# Nanobody substitutions against phosphoglycerate mutase

The surface this nanobody covers on phosphoglycerate mutase, a glycolytic enzyme, is a patch where helices meet strands and loops. It offers hydrophobic side chains, exposed backbone and a few glutamates. All structures and outcomes here are computed predictions, and none is confirmed by experiment.

Target: MAAYKLVLIRHGESAWNLENRFSGWYDADLSPAGHEEAKHSGQVLRDAGYEFDICFTSVLKRAIRTLWTVLDAIDQMWLLVVRTWRLNERHYGGLTGLNKAETAAKHGEAQDRRYADLTEDQLPSCESLKDTIARALPFWNEEIVPQIKEGKRVLIAAHGNSLRGIINHLEGLSEEAIMELNLPTGIPIVYELSRETHAVPGR

Starting nanobody: QWQLVESGGGLVQAGGSLRLSCTASGFASSPYGMGWYRQTAGNEREWVAFIVFGGRTNYADSVKGRFTISRDNAKNTVYLQMNSLKPEDTAVYYCAARGWAYGDTSWGQGTPVTVSS

Folding the sequences together gives this model.
């Protein structure tokens, strides 16, 4: 059994991931494939003997349901689950619901005017990636890290953009690398603290 | 807060090698990981390399293949082996120790490295 303190999971595929649309704070649910991804993630964790003491997730359905499915598979549905908007996906404002490929084609042809085509009044709550990270990291520091330091085994199910800052920090990557970080849906990422370099089993 | 002591800096000819070391000391827990940054006058510190005390390493593109970061668990020490040094590598090299919390970083005083042509 590997020594671990933290497991992160990006939620399974959502209906709007399947349609290649900006979801953000729109409460899209898991697709049928996304539900199976979550189930498989839970089975992998169960078969490897992972157990947890506390869980964190967003207030969005696709992340919560991914967490529930994992907890069901590992037979730990009784665990404390803390839900917070600070782990919500990046808020896309006026981009919400738009097709990503069609939007990229339009902005690629008029890239110098992308931010000038949108005003704060049109997108008052639209976040940059930096904004998303800036609201997630205080919750990580103030609510999650203390649990880890107490020796608790922590499970987090959340979103691609909201997890980037945490993962970039834990991997010791440059700030530039955060823009290129790709986080697959439904794949558990395991973090541990050990004094032994190669004696700690992999993830 | 960890106290960090760097050593190993100095003057070297282009193409040469240096080995930097950094020892973390202080009260309480070990850091989550340690790394190296470098800075030239008038510029921001540039990330160079990082090692997680679970063994994973990461490098800046500018040093991949030339620099190797490693650690000695018994001494709470990290090393930066710098090979094939270029004049562009001239900088003050700072050791950093990070905890689990974002922003929980301790810094050393820096060790100068000069690579002459």
């Amino acid at each position: 059994m590997a020594a671990y303190k933290l497991v992160l999971i990006r939620h399974g595929e959502s209906a709007w991931n399947l349609e290649n649309r900006f979801s953000g704070w729109y409460d899209a649910d898991l697709s049928p494939a996304g539900h199976e991804e979550a189930k498989h993630s839970g089975q992998v964790l169960r078969d490897a003997g992972y157990e947890f003491d506390i869980c964190f997730t967003s207030v969005l359905k696709r992340a919560i349901r991914t967490l529930w499915t994992v907890l069901d598979a590992i037979d730990q549905m009784w665990l404390l689950v803390v839900r917070t908007w600070r782990l919500n996906e990046r808020h896309y404002g006026g981009l919400t619901g738009l097709n990503k490929a069609e939007t990229a084609a339009k902005h690629g042809e008029a890239q110098d005017r992308r931010y000038a085509d949108l005003t704060e009044d049109q997108l008052p709550s639209c976040e940059s990636l930096k904004d998303t990270i800036a609201r997630a990291l205080p919750f990580w520091n103030e609510e999650i890290v203390p649990q880890i330091k107490e020796g608790k085994r922590v499970l987090i199910a959340a979103h691609g953009n909201s997890l980037r800052g945490i993962i970039n920090h834990l991997e010791g990557l440059s700030e530039e690398a955060i823009m290129e970080l790709n986080l697959p849906t439904g794949i558990p990422i395991v973090y541990e603290l050990s004094r032994e370099t190669h004696a700690v089993p992999g993830r | 807060q960890w106290q960090l002591v760097e050593s190993g800096g100095g003057l070297v000819q282009a193409g040469g090698s240096l080995r930097l070391s950094c020892t973390a000391s202080g009260f309480a827990s070990s850091p989550y990981g340690m790394g190296w940054y470098r800075q030239t006058a008038g510029n921001e510190r540039e990330w160079v390399a990082f090692i997680v005390f679970g063994g994973r390493t990461n490098y800046a593109d500018s040093v991949k293949g030339r620099f190797t970061i490693s650690r000695d668990n018994a001494k709470n020490t990290v090393y930066l082996q710098m090979n094939s040094l270029k004049p562009e590598d001239t900088a003050v090299y700072y050791c950093a120790a990070r905890g689990w919390a974002y922003g929980d970083t301790s810094w050393g005083q820096g060790t100068p490295v000069t690579v002459s042509s």

Numbering is sequential along each chain, with no antibody scheme. Every substitution is in the binder, whose binding loops are CDR1, CDR2 and CDR3. Each mutant is built on and compared with the baseline, the best design so far.

## Y32E

Q: In CDR1, Y32 rests against target L170 and hydrogen-bonds to its backbone. How does glutamate compare?

A: The mutant ranks better and becomes the baseline. E32 sits near the like-charged target E192, so the benefit may be indirect: binder V52, F53 and R98 gain contacts, though W100 and A101 lose some.

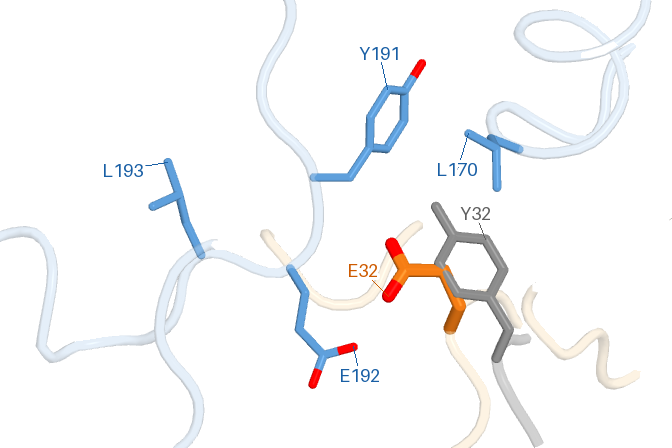
Y32E, with the old side chain gray, the new one orange, and target L170, Y191, E192 and L193 blue. These views use one predicted model apiece and draw its polar contacts as dashes; the discussion ignores those that don't recur across predictions.

## T57I

Q: T57 in CDR2 makes no consistent contact with the target. Does isoleucine matter here?

A: Predicted affinity decreases, so T57 stays. I57 also lacks a stable partner, and the contacts leave the loss unexplained.

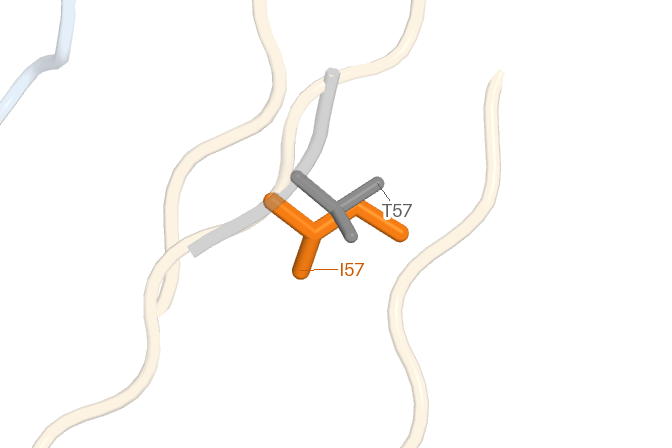
T57I, with no target residue near enough to draw.

## G54N

Q: G54 in CDR2 grazes target L193. What does asparagine do?

A: The ranking is about the same, and G54 stays. The pose shifts and N54 skims target V190 through L193, while gains and losses elsewhere may cancel.

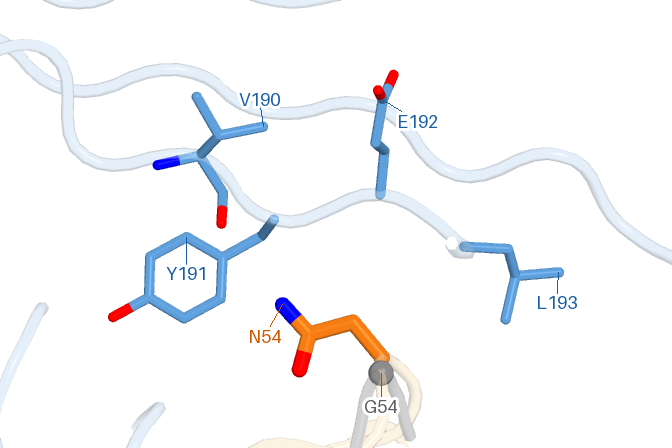
G54N beside target V190, Y191, E192 and L193.

## R98L

Q: R98 in CDR3 lies against target H169 and hydrogen-bonds to its backbone. What happens with leucine?

A: The mutant ranks far worse and is dropped. No reliable pose emerges, possibly because leucine lacks arginine's reach and hydrogen-bond donors.

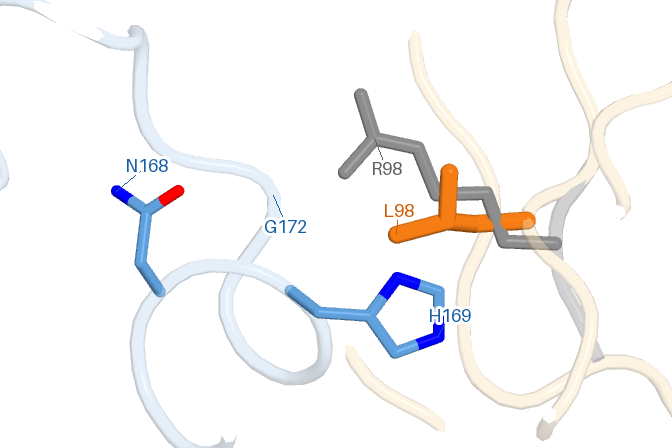
R98L laid onto the baseline's pose, with target N168, H169 and G172.

## S29I

Q: S29 in CDR1 has no regular partner on the target. How does isoleucine fare?

A: It is expected to hurt badly, so S29 remains. I29 only brushes target L193, and the pose shifts, parting binder F53 and W100 from target E192. The extra bulk may displace the loop.

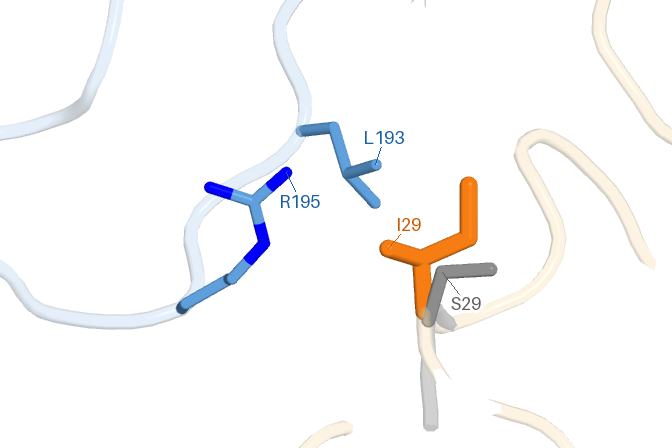
S29I near target L193 and R195.

## R56F

Q: R56 in CDR2 forms a salt bridge with target E171 and a hydrogen bond to the backbone of target V190. What does phenylalanine change?

A: Predicted affinity decreases sharply, and R56 is kept. The mutant cannot be placed with confidence, plausibly because a nonpolar ring supplies neither interaction.

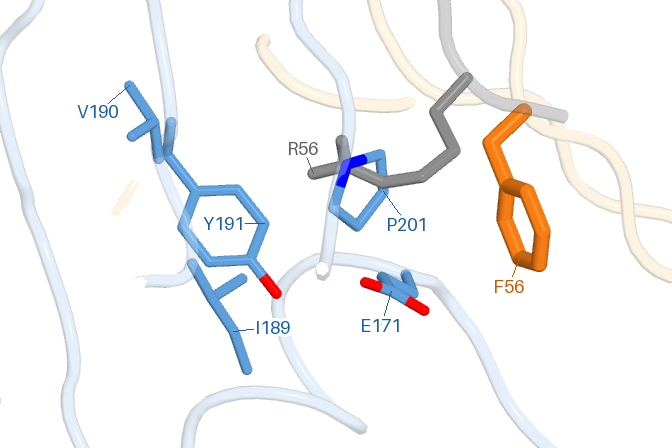
R56F with target E171, V190 and Y191.

## E32I

Q: Back in CDR1, E32 lies close to the negative charge of target E192. What about isoleucine?

A: This is a better predicted binder and the new baseline. In a shifted pose, I32 nestles against target L170 and L193, while binder W100 trades some contacts for target Y4 and L193. Isoleucine probably suits these leucines while avoiding both glutamate's repulsion and tyrosine's bulk.

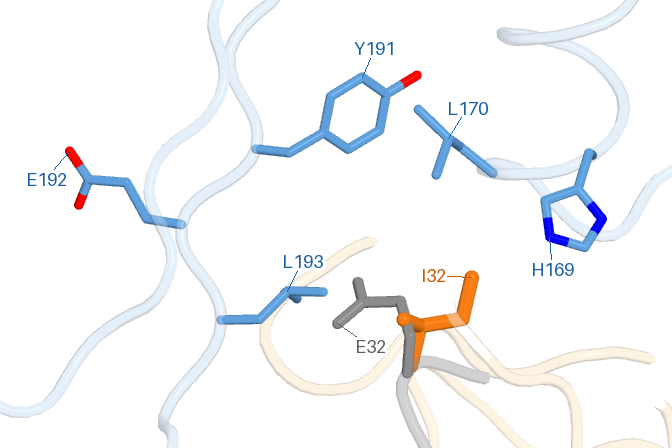
E32I among target L170, E192 and L193.

## T57I alongside I32

Q: With I32 in place, T57 in CDR2 still has no lasting target contact. How does isoleucine do in this setting?

A: It again ranks worse and is set aside. I57 gains no dependable contact, so any cause may lie within the nanobody itself.

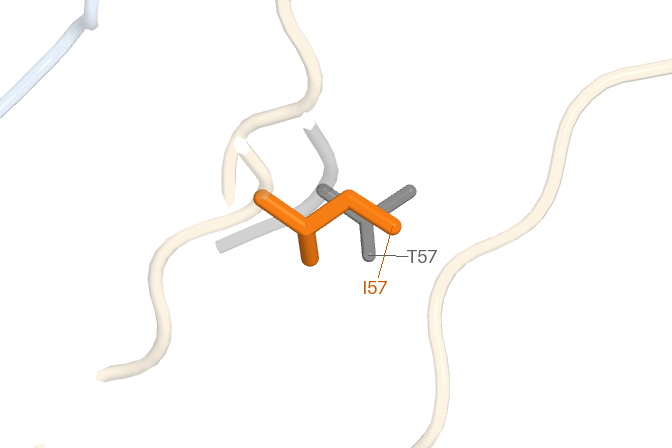
T57I, with no target residue within drawing range.

## Y102N

Q: Y102 in CDR3 leans on target L137 and H169, and its backbone hydrogen-bonds to target N141. How does asparagine compare?

A: The mutant is a much poorer predicted binder, so Y102 stays. N102 keeps the links to target L137 and N141 but loses H169, suggesting that the ring's broad packing surface matters.

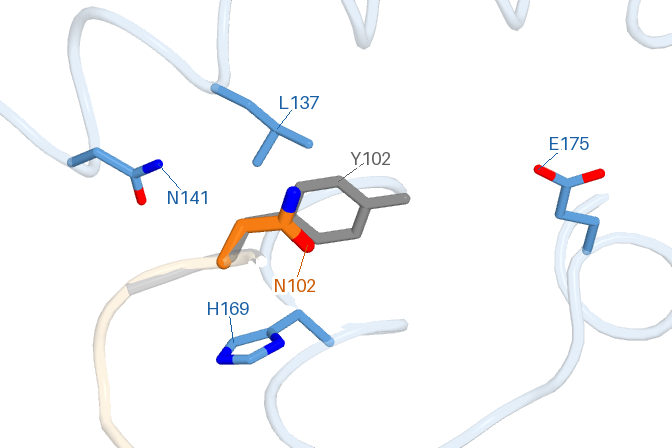
Y102N with target L137, N141 and H169.

## W100S

Q: W100 in CDR3 sits among target Y4, L6, W140, V145, I148, L170 and L193, with its backbone hydrogen-bonded to target W140 and H169. What does serine do?

A: Predicted affinity decreases steeply, and W100 is retained. The nanobody adopts a different pose, with the S100 backbone bonding to target H91. Serine is probably too small and polar for the hydrophobic pocket.

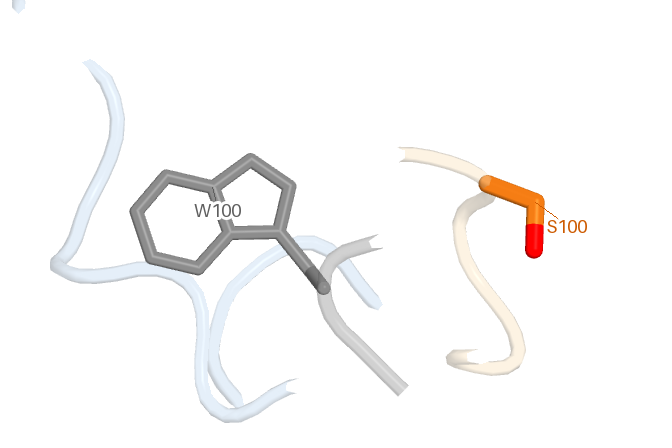
W100S in an overlay of the two designs, with no target residue near enough to draw.

## V52H

Q: V52 in CDR2 touches target E171. What is the effect of histidine?

A: It is expected to hurt, and valine stays. H52 contacts target Y191 and L193 instead, perhaps because the larger, more polar ring fits poorly in valine's spot.

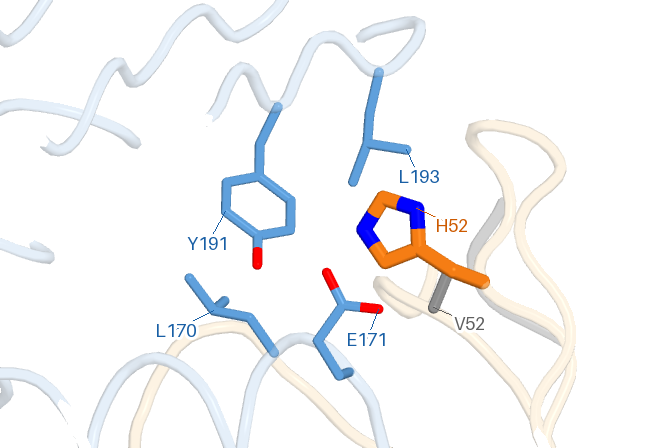
V52H beside target L170, E171, Y191 and L193.

## N58L

Q: N58 in CDR2 hydrogen-bonds to the backbone of target E171 and contacts target L173. How does similarly sized leucine fare?

A: It ranks far worse and is discarded. L58 touches both residues, but its side chain cannot hydrogen-bond, which likely accounts for the drop.

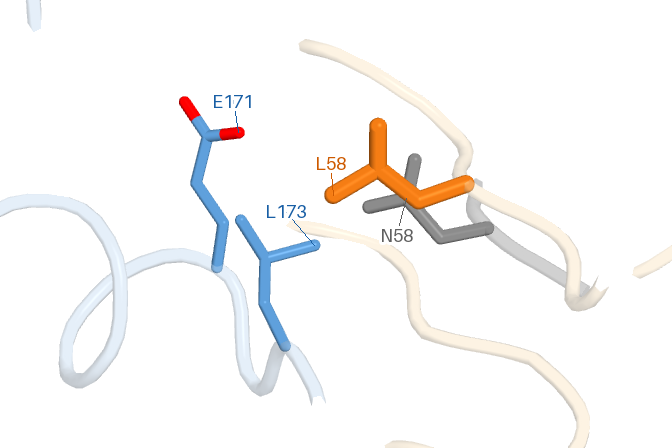
N58L with target E171 and L173.

## W100D

Q: In CDR3, W100 occupies the pocket lined by target W140, V145, I148 and their neighbors. What happens with aspartate?

A: The result is a far poorer predicted binder, leaving the baseline unchanged. There is no trustworthy pose. Like serine, aspartate probably leaves the pocket unfilled, and burying its charge would add a cost.

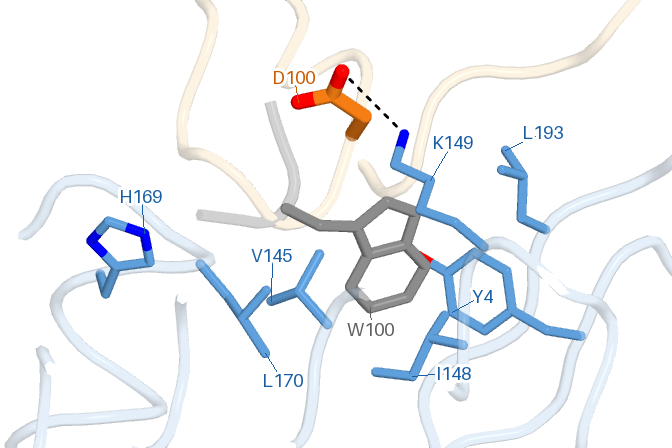
W100D among target Y4, V145, I148, L170 and L193.

## N58H/T105E

Q: N58 in CDR2 bonds to the backbone of target E171 and touches target L173, while T105 in CDR3 has no persistent contact. What do histidine and glutamate do together?

A: Predicted affinity increases, and both join the baseline. H58 hydrogen-bonds to target E171 and presses against it and L173, whereas E105 finds no stable partner. Histidine may combine packing with the polar bond that leucine lacks, but neither substitution is tested alone.

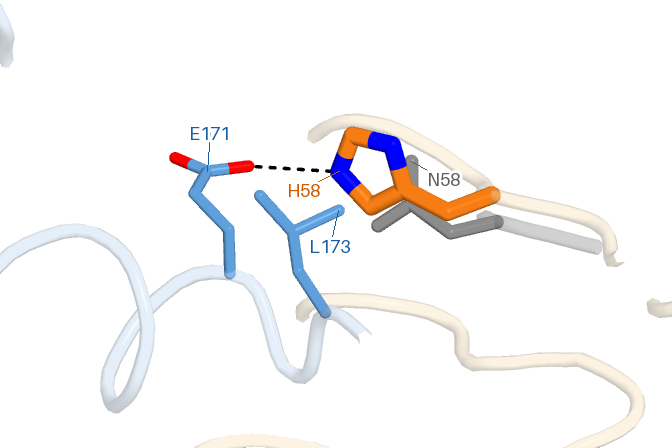
N58H with target E171 and L173.

## S30V

Q: S30 in CDR1 makes glancing contact with target S194 and E196. Does valine make a difference?

A: Predicted affinity is essentially unchanged, so S30 stays. V30 meets target T197, a contact that seems to add little.

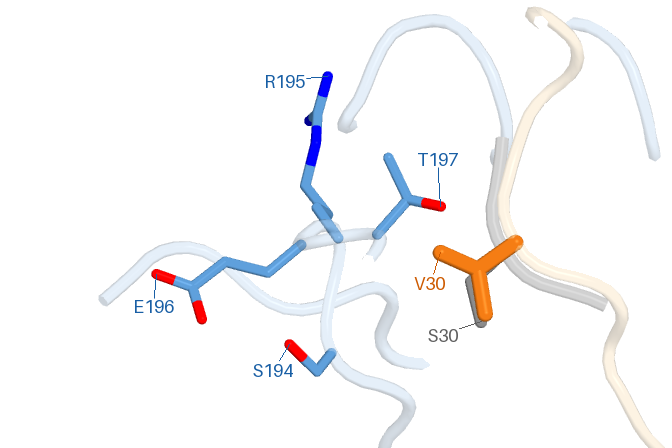
S30V near target S194, R195, E196 and T197.

## Y32I/N58H/T105E

The best design overall carries Y32I/N58H/T105E. It ranks far better than the start, and its interface is predicted with confidence.

Final nanobody: QWQLVESGGGLVQAGGSLRLSCTASGFASSPIGMGWYRQTAGNEREWVAFIVFGGRTHYADSVKGRFTISRDNAKNTVYLQMNSLKPEDTAVYYCAARGWAYGDESWGQGTPVTVSS

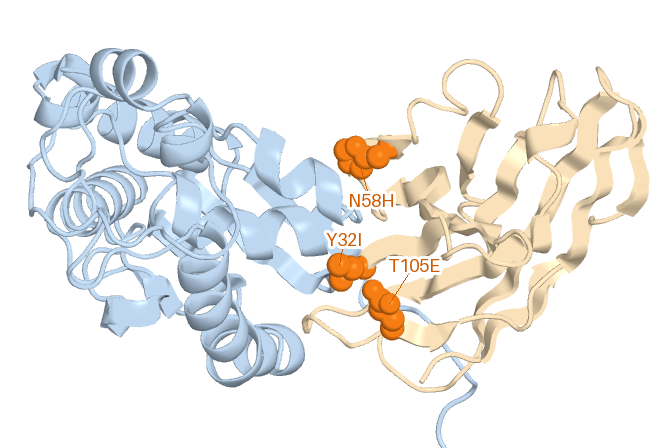
The final complex, with the target pale blue, the binder pale orange and side chains that differ from the start as orange spheres.

## What this target wants from a binder

The predictions favor large aromatics in CDR3: W100 filling the hydrophobic pocket, and Y102 spanning target L137 and H169. Nearby, binder R98 supplies a long hydrogen-bond donor for the backbone of target H169. In CDR1, a compact hydrophobic side chain at position 32 best suits target L170 and L193.

Around target E171, they favor a positive charge at binder position 56, a small nonpolar residue at 52 and a hydrogen-bonding side chain at 58, with histidine ranking best when accompanied by E105.

They disfavor small polar replacements for the CDR3 aromatics, nonpolar replacements at binder positions 56, 58 and 98, and isoleucine at 29 or 57. Extra contact from positions 30 and 54 brings no predicted benefit.